The target was the N-terminal cytochrome c oxidase assembly protein PET191 sequence from Cyclophyllidea: MFDSKYRGICEDQKVELLLCLLKSDCCQKLRKIPRDCLKEENFPRECTIARHNFDRCRAEIVSTPCTLFP

The starting binder was this nanobody, numbered sequentially rather than by an antibody scheme: QVQLQESGGGLVQAGESLRLSCAASGGTSSISAMGWFRQAPGKEREFVASIYWKYGITYAMDFVKGRFTISRDNSKNTLYLQMNSLKPEDTAVYYCAAEKGVLLSGTGGDADYWGQGTQVTVSS

This is the structural model for those sequences.
């Protein structure tokens, strides 16, 4: 059974970036997969804000002391 | 690790329907998304549709919208792709894929899991 309670760090930002990539010409017209659309030569300019938000979230996790997680 | 097995492919006439299944086994508890890709001879693999578990989001590419429906049966760890109104250009090997963790990080696709594929052939 799939675990519907999955909780990933930065999931909201990841989902927003993924949906932006899927709607972009990279995925829709060039029919590339989202992972390939993250490469700098393929990256859709309209997804820059979503990518920044995801990158910022990941950087905050690395630099933020976590007292709730061992 | 996660093992994915597709089934349900075959030969059909244009306008007919097929339902593909993808059974998942192994360490499935942290799968964040599953989806379908396809690859026609001589072409690159292309995304078809996915389900992202958080928020219950489903997404399908415009070239299949209205014809293909993605769904799941959590009790059976099974993903489905219902393909209606099939066209000869839908002829391809269809692959099931699963994601764990942050696939969009800089680490690439080492966390991706793929099935062996199932052939769908649509004759005119």
């Amino acid at each position: 059974m799939f675990d519907s309670k999955y909780r990933g760090i930065c999931e909201d930002q990841k989902v927003e970036l993924l949906l932006c990539l899927l709607k972009s010409d990279c995925c829709q017209k060039l029919r590339k997969i989202p992972r390939d659309c993250l490469k700098e030569e393929n990256f859709p300019r309209e997804c820059t804000i979503a990518r920044h938000n995801f990158d910022r979230c990941r950087a905050e996790i690395v630099s933020t002391p976590c007292t709730l997680f061992p | 690790q996660v093992q994915l097995q597709e089934s349900g492919g075959g030969l059909v006439q244009a306008g007919e329907s097929l339902r593909l299944s993808c059974a998942a086994s192994g360490g499935t508890s942290s799968i964040s998304a599953m989806g379908w890709f396809r690859q026609a001879p001589g072409k690159e693999r292309e995304f078809v549709a996915s389900i992202y578990w958080k928020y219950g989001i489903t997404y399908a590419m415009d070239f299949v919208k209205g014809r293909f429906t993605i769904s799941r049966d959590n009790s059976k760890n099974t993903l489905y792709l219902q393909m209606n109104s099939l066209k000869p250009e839908d002829t391809a090997v269809y692959y099931c894929a699963a994601e764990k963790g942050v696939l969009l990080s800089g680490t690439g696709g080492d966390a991706d899991y793929w099935g062996q594929g199932t052939q769908v052939t649509v004759s005119s």

All structures and outcomes were computed rather than measured, so each statement about binding is a prediction from a modelled interface.

## Variant 1

The CDR2 changes p.Tyr52Thr/p.Trp53Leu were predicted to weaken binding relative to the starting design, which remained the incumbent. Two aromatic side chains gave way to a small polar one and an aliphatic one. Neither binder could be placed reliably on the target, so contacts could not explain the difference.

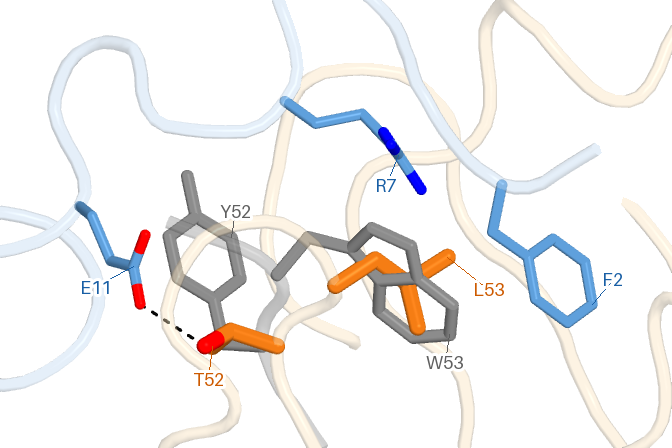
The p.Tyr52Thr/p.Trp53Leu changes, with the old binder laid onto the new pose, old side chains in gray, new ones in orange and target Phe2, Arg7 and Glu11 in blue. Dashes in these pictures mark polar contacts in a single prediction; the discussion ignores those that don't recur across predictions.

## Variant 2

In CDR3, p.Leu103Ile/p.Ser105Thr was predicted to be tolerated but brought no gain and was not retained. Both changes were conservative, adding a branch near the backbone while keeping one position hydrophobic and the other polar. The binding mode remained uncertain.

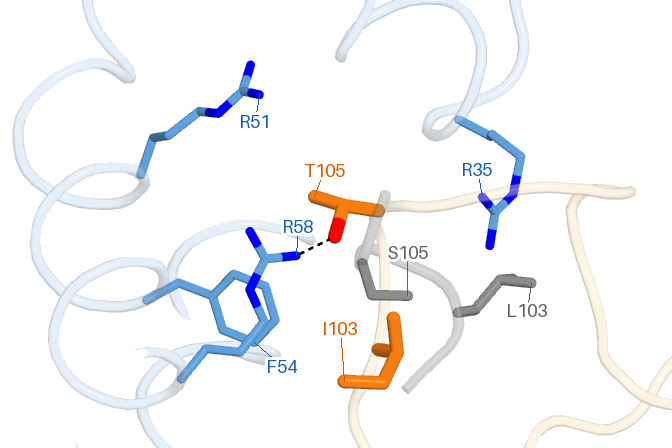
The p.Leu103Ile/p.Ser105Thr changes with target Arg35, Arg51, Phe54 and Arg58.

## Variant 3

With p.Ser30Arg/p.Tyr55Trp, predicted binding was essentially unchanged, and the starting design stayed in place. Adding a positive charge to CDR1 and a larger aromatic ring to CDR2 did not settle the binder into a reliable orientation.

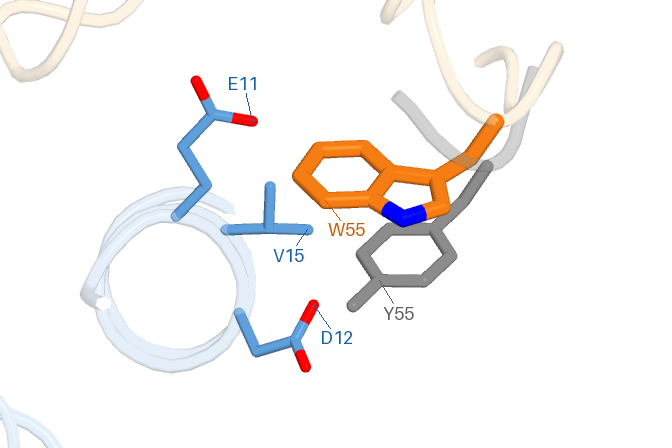
The p.Tyr55Trp change with target Glu11, Asp12 and Val15.

## Variant 4

The CDR2 pair p.Trp53Arg/p.Lys54Arg was predicted to strengthen binding, and this variant became the incumbent. For the first time, the binder took up a credible position on the target. Its Arg53 lay against target Phe2 and Tyr6, donated a hydrogen bond to the Tyr6 backbone and formed a salt bridge with Glu11. Binder Arg54 contacted target Asp12 and Val15 and formed salt bridges with Asp12 and Glu16.

These three acidic target residues sat close together on a helix, which probably suited two long side chains able to offer several hydrogen bonds each. Because the arginines arrived together, their contributions could not be separated.

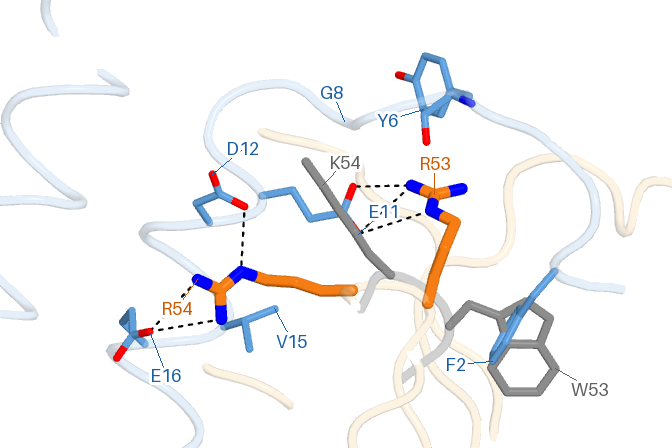
The p.Trp53Arg/p.Lys54Arg changes with target Phe2, Tyr6, Glu11, Asp12, Val15 and Glu16.

## Variant 5

After p.Tyr55Ser/p.Gly109Glu, the modelled interface deteriorated, and the changes were discarded. In the incumbent, Tyr55 in CDR2 had no consistent target contact, and Gly109 in CDR3 only grazed target Leu18, yet the variant could no longer be placed reliably. A carboxylate near that leucine, or altered loop flexibility, may have been unfavorable, but such sparse contacts left the cause open.

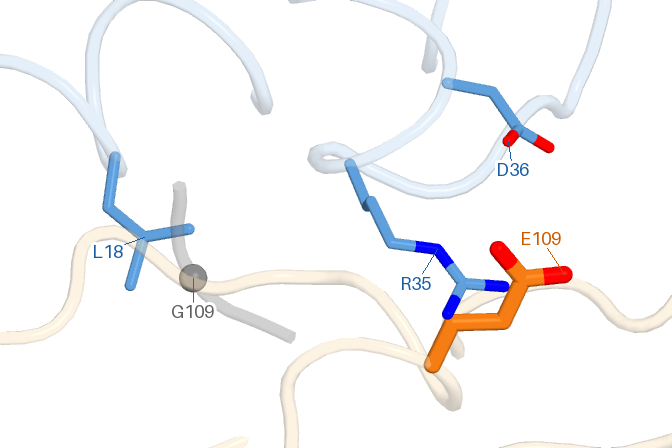
The p.Gly109Glu change, with the variant laid onto the earlier design's pose, beside target Leu18, Arg35 and Asp36.

## Variant 6

The combination p.Tyr52Phe/p.Gly108Asp was predicted to be advantageous and was carried forward. Binder Tyr52 had contacted only target Leu18, whereas Phe52 rested against Val15, Leu18 and Leu19, a hydrophobic patch on one face of the helix. Removing the hydroxyl plausibly let the ring settle there without burying a polar group. Asp108 in CDR3 made no persistent contact, making position 52 the likelier source of the gain, although neither change was tested alone.

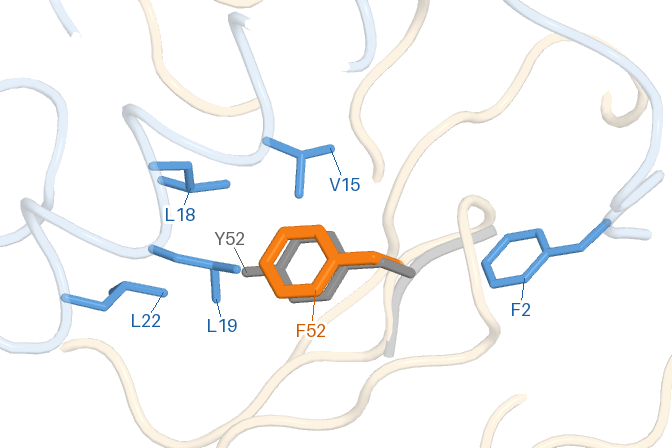
The p.Tyr52Phe change with target Phe2, Val15, Leu18, Leu19 and Leu22.

## Variant 7

Introducing p.Ile51Pro/p.Arg54Phe into CDR2 was predicted to be damaging, so the incumbent was kept. Binder Ile51 had contacted target Phe2, and binder Arg54 had paired with target Asp12, despite lying near the like charge of target Arg7. The variant had no dependable binding mode. Phenylalanine could not preserve the salt bridge, and proline may have distorted the backbone leading into the loop.

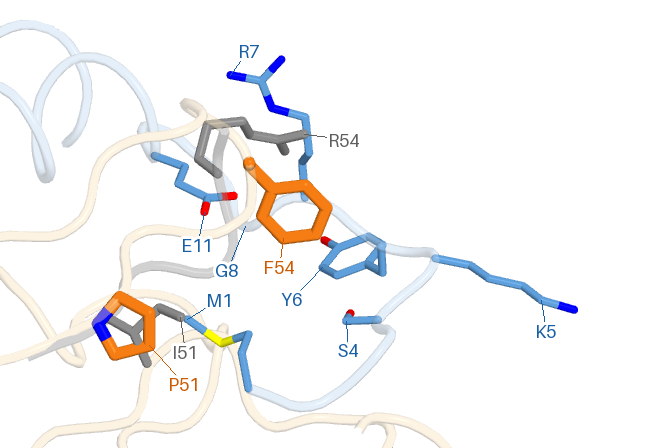
The p.Ile51Pro/p.Arg54Phe changes with target Met1, Tyr6, Arg7 and Glu11.

## Variant 8

The changes p.Phe52Tyr/p.Glu99Asp were predicted to weaken binding greatly and were rejected. The first returned a hydroxyl to the ring facing target Val15, Leu18 and Leu19. The second shortened a CDR3 side chain that had formed a salt bridge with target Lys14. No reliable placement remained, and this variant alone could not distinguish poorer hydrophobic packing from loss of the ion pair.

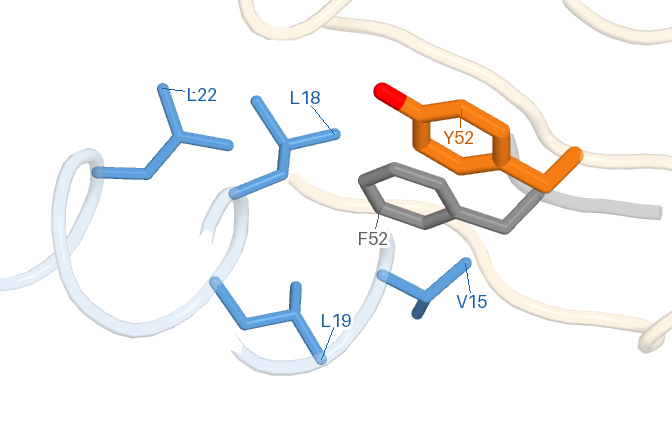
The p.Phe52Tyr change with target Val15, Leu18, Leu19 and Leu22.

## Variant 9

With p.Ile51Asn/p.Asp110Asn, the modelled interface deteriorated, and the incumbent stood. Polar Asn51 in CDR2 did not maintain the isoleucine's contact with target Phe2. In CDR3, Asp110 had rested against target Arg35, whereas Asn110 only brushed target Lys14.

The effects extended to other binder residues. Tyr55 gained contact with target Asp12, and Asp108 replaced Glu99 as the salt-bridge partner of target Lys14. However, Phe52 lost target Leu19, and Arg53 lost its salt bridge with target Glu11. The losses apparently outweighed the gains.

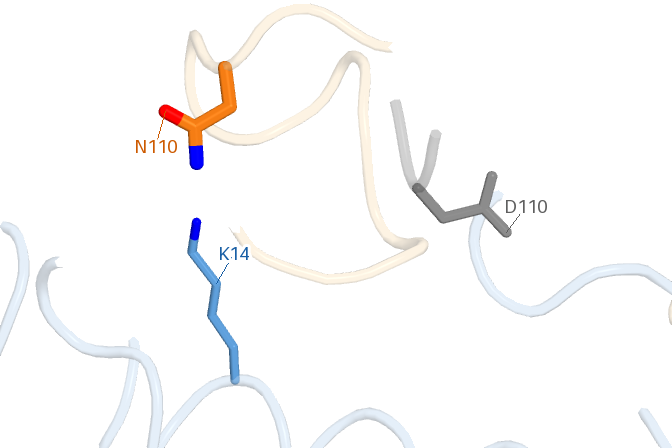
The p.Asp110Asn change, with the old binder laid onto the new pose, beside target Lys14.

## Variant 10

The triple change p.Thr28Glu/p.Ser32Asp/p.Gly101Leu was predicted to be damaging and was not adopted. In CDR1, position 28 lost a marginal contact with target Met1, and position 32 exchanged a hydrogen bond to target Lys14 for a negative charge close to target Glu11. In CDR3, Leu101 lay against target Glu11 and Lys14 but lacked the backbone hydrogen bond that glycine had made to the lysine. Charge repulsion and the lost hydrogen bonds probably cost more than the added packing returned.

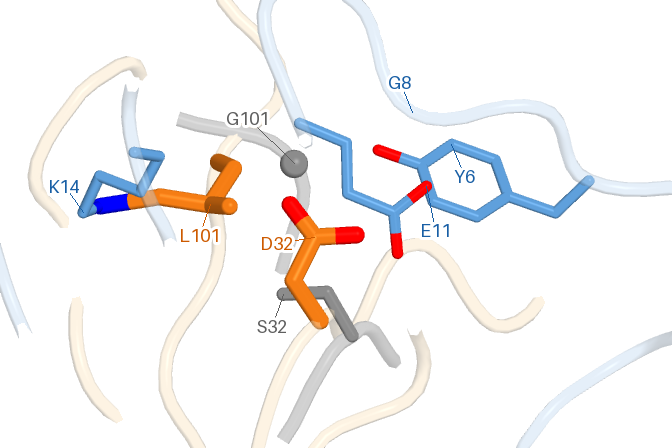
The p.Ser32Asp/p.Gly101Leu changes with target Tyr6, Gly8, Glu11 and Lys14.

## Variant 11

When p.Glu99Asp/p.Leu103Phe/p.Gly109Val was introduced into CDR3, the modelled interface improved, giving a new incumbent. The changed residues did not themselves explain this. Asp99 lost the salt bridge with target Lys14, Phe103 traded contact with that lysine for glancing contacts with target Leu18 and Arg35, and Val109 skimmed Arg35 much as glycine had.

The gains lay elsewhere in the binder: Thr28 formed a hydrogen bond to the backbone of target Met1, Met61 reached target Leu22, and Leu104 reached target Pro34. A reshaped CDR3 may have seated the binder better. The Glu99 salt bridge was dispensable here, which pointed toward Tyr52 as the problem in variant 8.

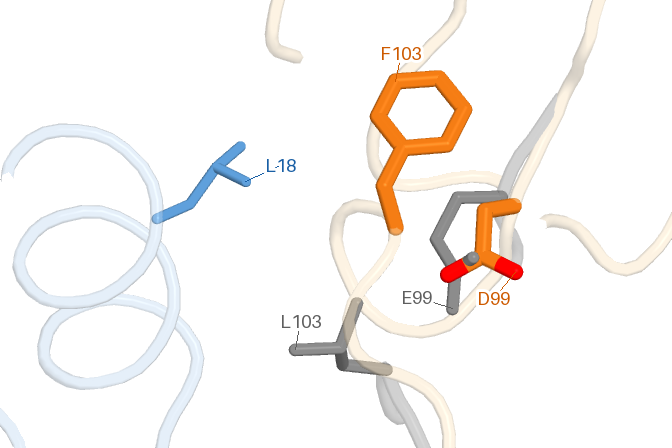
The p.Glu99Asp/p.Leu103Phe changes, with the old binder laid onto the new pose, beside target Leu18.

## Variant 12

The reversions p.Arg54Lys/p.Asp108Gly were predicted to be tolerated, with no benefit that would displace the incumbent. Binder Lys54 kept the contacts with target Asp12 and Val15, while the salt bridge moved from Asp12 to Glu16. Binder position 108 lost only a faint contact with target Arg35. Either long, positively charged side chain therefore appeared able to serve at position 54.

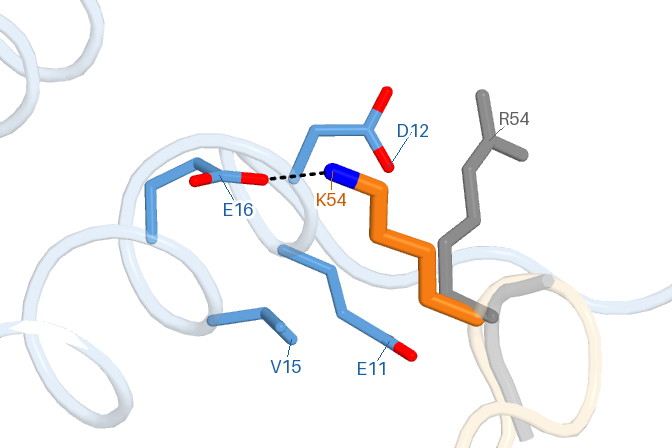
The p.Arg54Lys change with target Glu11, Asp12, Val15 and Glu16.

## Variant 13

The pair p.Tyr59Ser/p.Leu104Asp was predicted to be severely damaging and was discarded. Tyr59 in CDR2 had covered target Leu19, Leu22 and Lys23 and formed a hydrogen bond with Gln28, but serine scarcely reached the two leucines. Leu104 in CDR3 had nestled among target Leu17, Leu18, Leu21, Pro34 and Leu38, whereas aspartate made no stable contact, consistent with the cost of burying a charge among nonpolar groups.

The binder shifted, gaining contacts with target Glu11, Val15 and Leu19 but losing others with Met1, Leu22 and Arg35. The size of the effect probably reflected removal of two hydrophobic anchors at once.

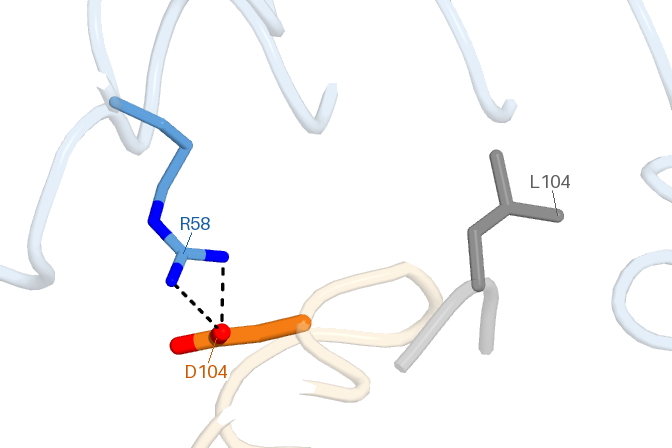
The p.Leu104Asp change, with the old binder laid onto the new pose, beside target Arg58.

## Variant 14

Combining p.Tyr59Leu/p.Gly101Asn/p.Ser105Gly was predicted to weaken binding, leaving the incumbent in place. Binder Leu59 kept only target Leu22 from the tyrosine's partners, suggesting that hydrophobicity could not replace the ring's reach and its hydroxyl. In CDR3, Asn101 turned a slight contact with target Lys14 into a hydrogen bond, but Gly105 lost a backbone hydrogen bond to target Arg35, perhaps through greater flexibility. Binder Thr28, Ile51 and Arg54 also lost contacts with target Met1, Phe2 and Asp12, respectively.

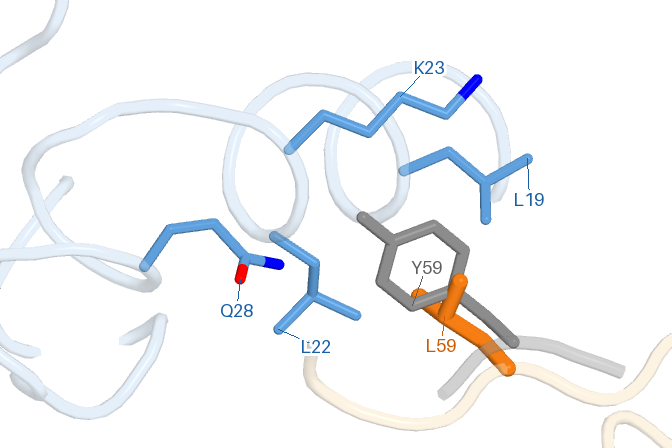
The p.Tyr59Leu change with target Leu19, Leu22, Lys23 and Gln28.

## Variant 15

Following the CDR3 changes p.Val102Ile/p.Phe103Trp, the modelled interface deteriorated, and neither was kept. Binder Ile102 met the same target residues as valine, namely Lys14, Val15 and Leu18, and binder Trp103 engaged Leu18 more fully than phenylalanine had. However, binder Met61 lost target Leu22, Leu104 lost target Pro34, and Thr107 lost its backbone hydrogen bond to target Arg35. The extra bulk may have held neighboring parts of the binder away from the surface.

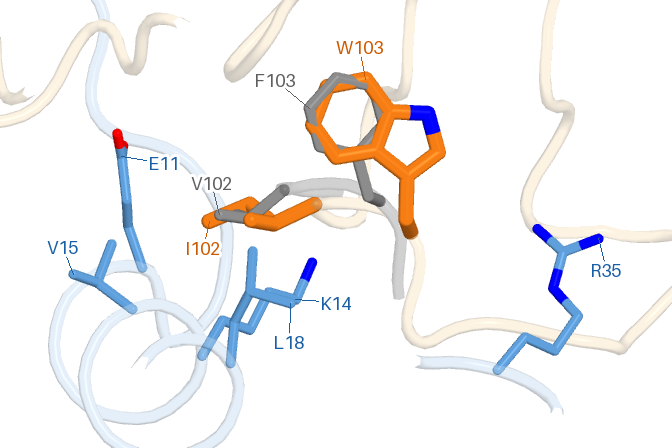
The p.Val102Ile/p.Phe103Trp changes with target Glu11, Lys14, Val15, Leu18 and Arg35.

## Variant 16

The changes p.Arg53Thr/p.Leu104Tyr were predicted to weaken binding sharply and were rejected. Short, neutral Thr53 in CDR2 kept none of the arginine's interactions with target Phe2, Tyr6 and Glu11. Tyr104 in CDR3 left the leucine's hydrophobic site and merely grazed target Arg58, possibly because it was too large or too polar to fit. The binder moved, and CDR1 lost contacts with target Met1 and Phe2. Either change could have driven the disruption.

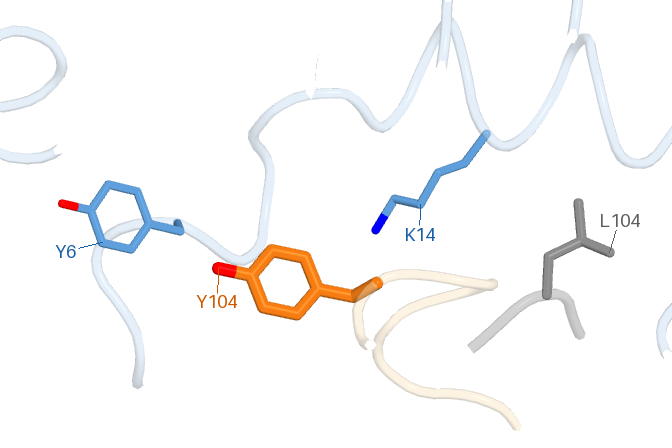
The p.Leu104Tyr change, with the old binder laid onto the new pose, beside target Tyr6 and Lys14.

## Variant 17

The set p.Met34Arg/p.Phe52Tyr/p.Thr107Val was predicted to be highly damaging, and the incumbent was retained. Binder Met34 in CDR1 had contacted target Met1 and Phe2, Phe52 had covered target Leu18 and Leu19, and the Thr107 backbone had bonded to target Arg35. The variant could not be positioned reliably. A charge and a hydroxyl introduced at two nonpolar contacts offered a plausible explanation, in keeping with variant 8, although an effect of Val107 on CDR3 could not be excluded.

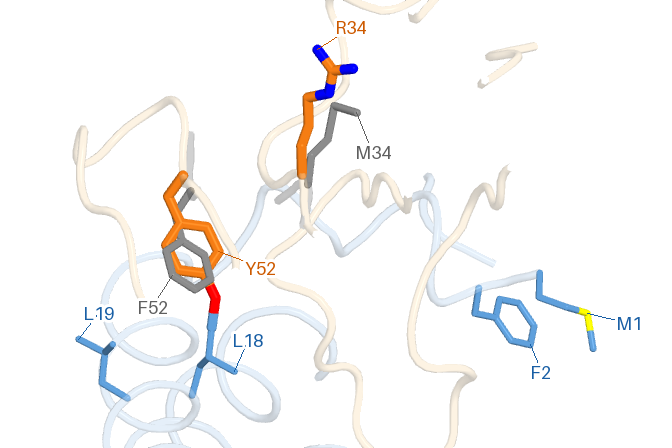
The p.Met34Arg/p.Phe52Tyr changes with target Met1, Phe2, Leu18 and Leu19.

## Variant 18

In CDR3, p.Asp108Gly/p.Asp110Ala was predicted to be advantageous and was adopted. Binder Asp108 had only brushed target Arg35, whereas Gly108 formed a backbone hydrogen bond to it. Binder Asp110 had lain against hydrophobic target Ile33, and Ala110 made light contact with Ile33 and Arg35. Glycine may have let the backbone turn toward the arginine, while alanine removed a charge from a nonpolar contact. Gly108 had made no such bond in variant 12, so its effect appeared to depend on the accompanying change.

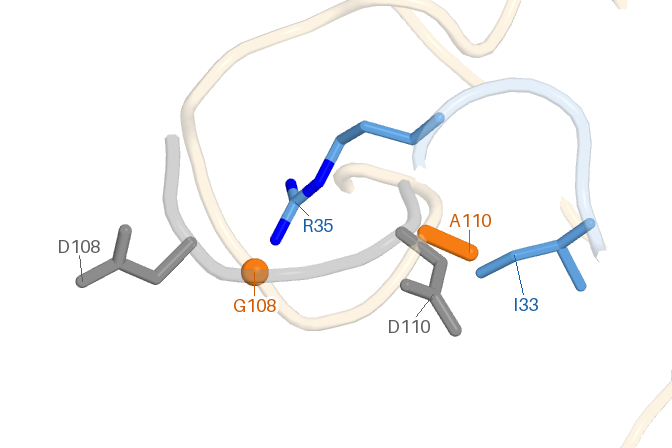
The p.Asp108Gly/p.Asp110Ala changes with target Ile33 and Arg35.

## Final design and target preferences

Variant 18 was the best design overall: QVQLQESGGGLVQAGESLRLSCAASGGTSSISAMGWFRQAPGKEREFVASIFRRYGITYAMDFVKGRFTISRDNSKNTLYLQMNSLKPEDTAVYYCAADKGVFLSGTGVAADYWGQGTQVTVSS

It differed from the start by p.Tyr52Phe/p.Trp53Arg/p.Lys54Arg/p.Glu99Asp/p.Leu103Phe/p.Gly109Val/p.Asp110Ala, position 108 having returned to glycine. Its predicted binding was far better than that of the starting design, and its interface was modelled with moderate confidence.

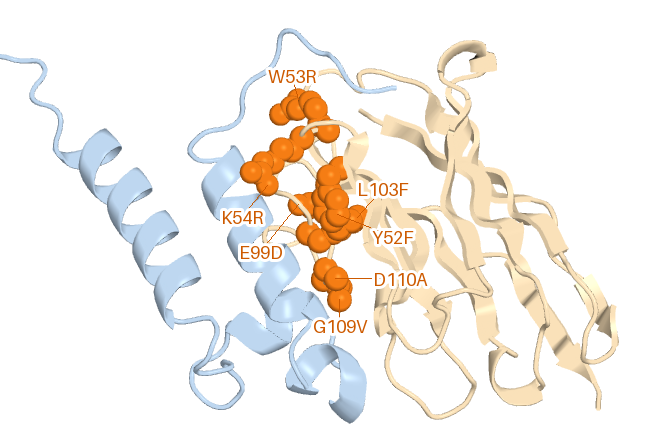
The whole final complex, with the target in pale blue, the binder in pale orange and side chains that differ from the start as orange spheres.

The predictions favored long, positive side chains opposite target Glu11, Asp12 and Glu16: arginine at binder position 53, and arginine or lysine at 54. They also favored broad coverage of the target's leucine-rich surface from Leu17 to Leu22. On the binder, this meant a nonpolar ring at 52, tyrosine at 59 and moderately sized aliphatic residues at 102 and 104, supported by framework Phe47 and Met61. At the edges, nonpolar binder Ile31, Met34 and Ile51 covered target Met1 and Phe2, while the CDR3 backbone at 105 and 107 to 109 held target Arg35, with small, neutral residues preferred at 108 and 110.

Because changes were always tested in combination, these preferences remained inferences. The predictions disfavored variants that put polar or charged groups at binder positions 34, 51, 52 or 104, placed an acid at 32 beside target Glu11, shortened Tyr59, added further bulk at 102 to 104, or removed the positive charge from 53 or 54.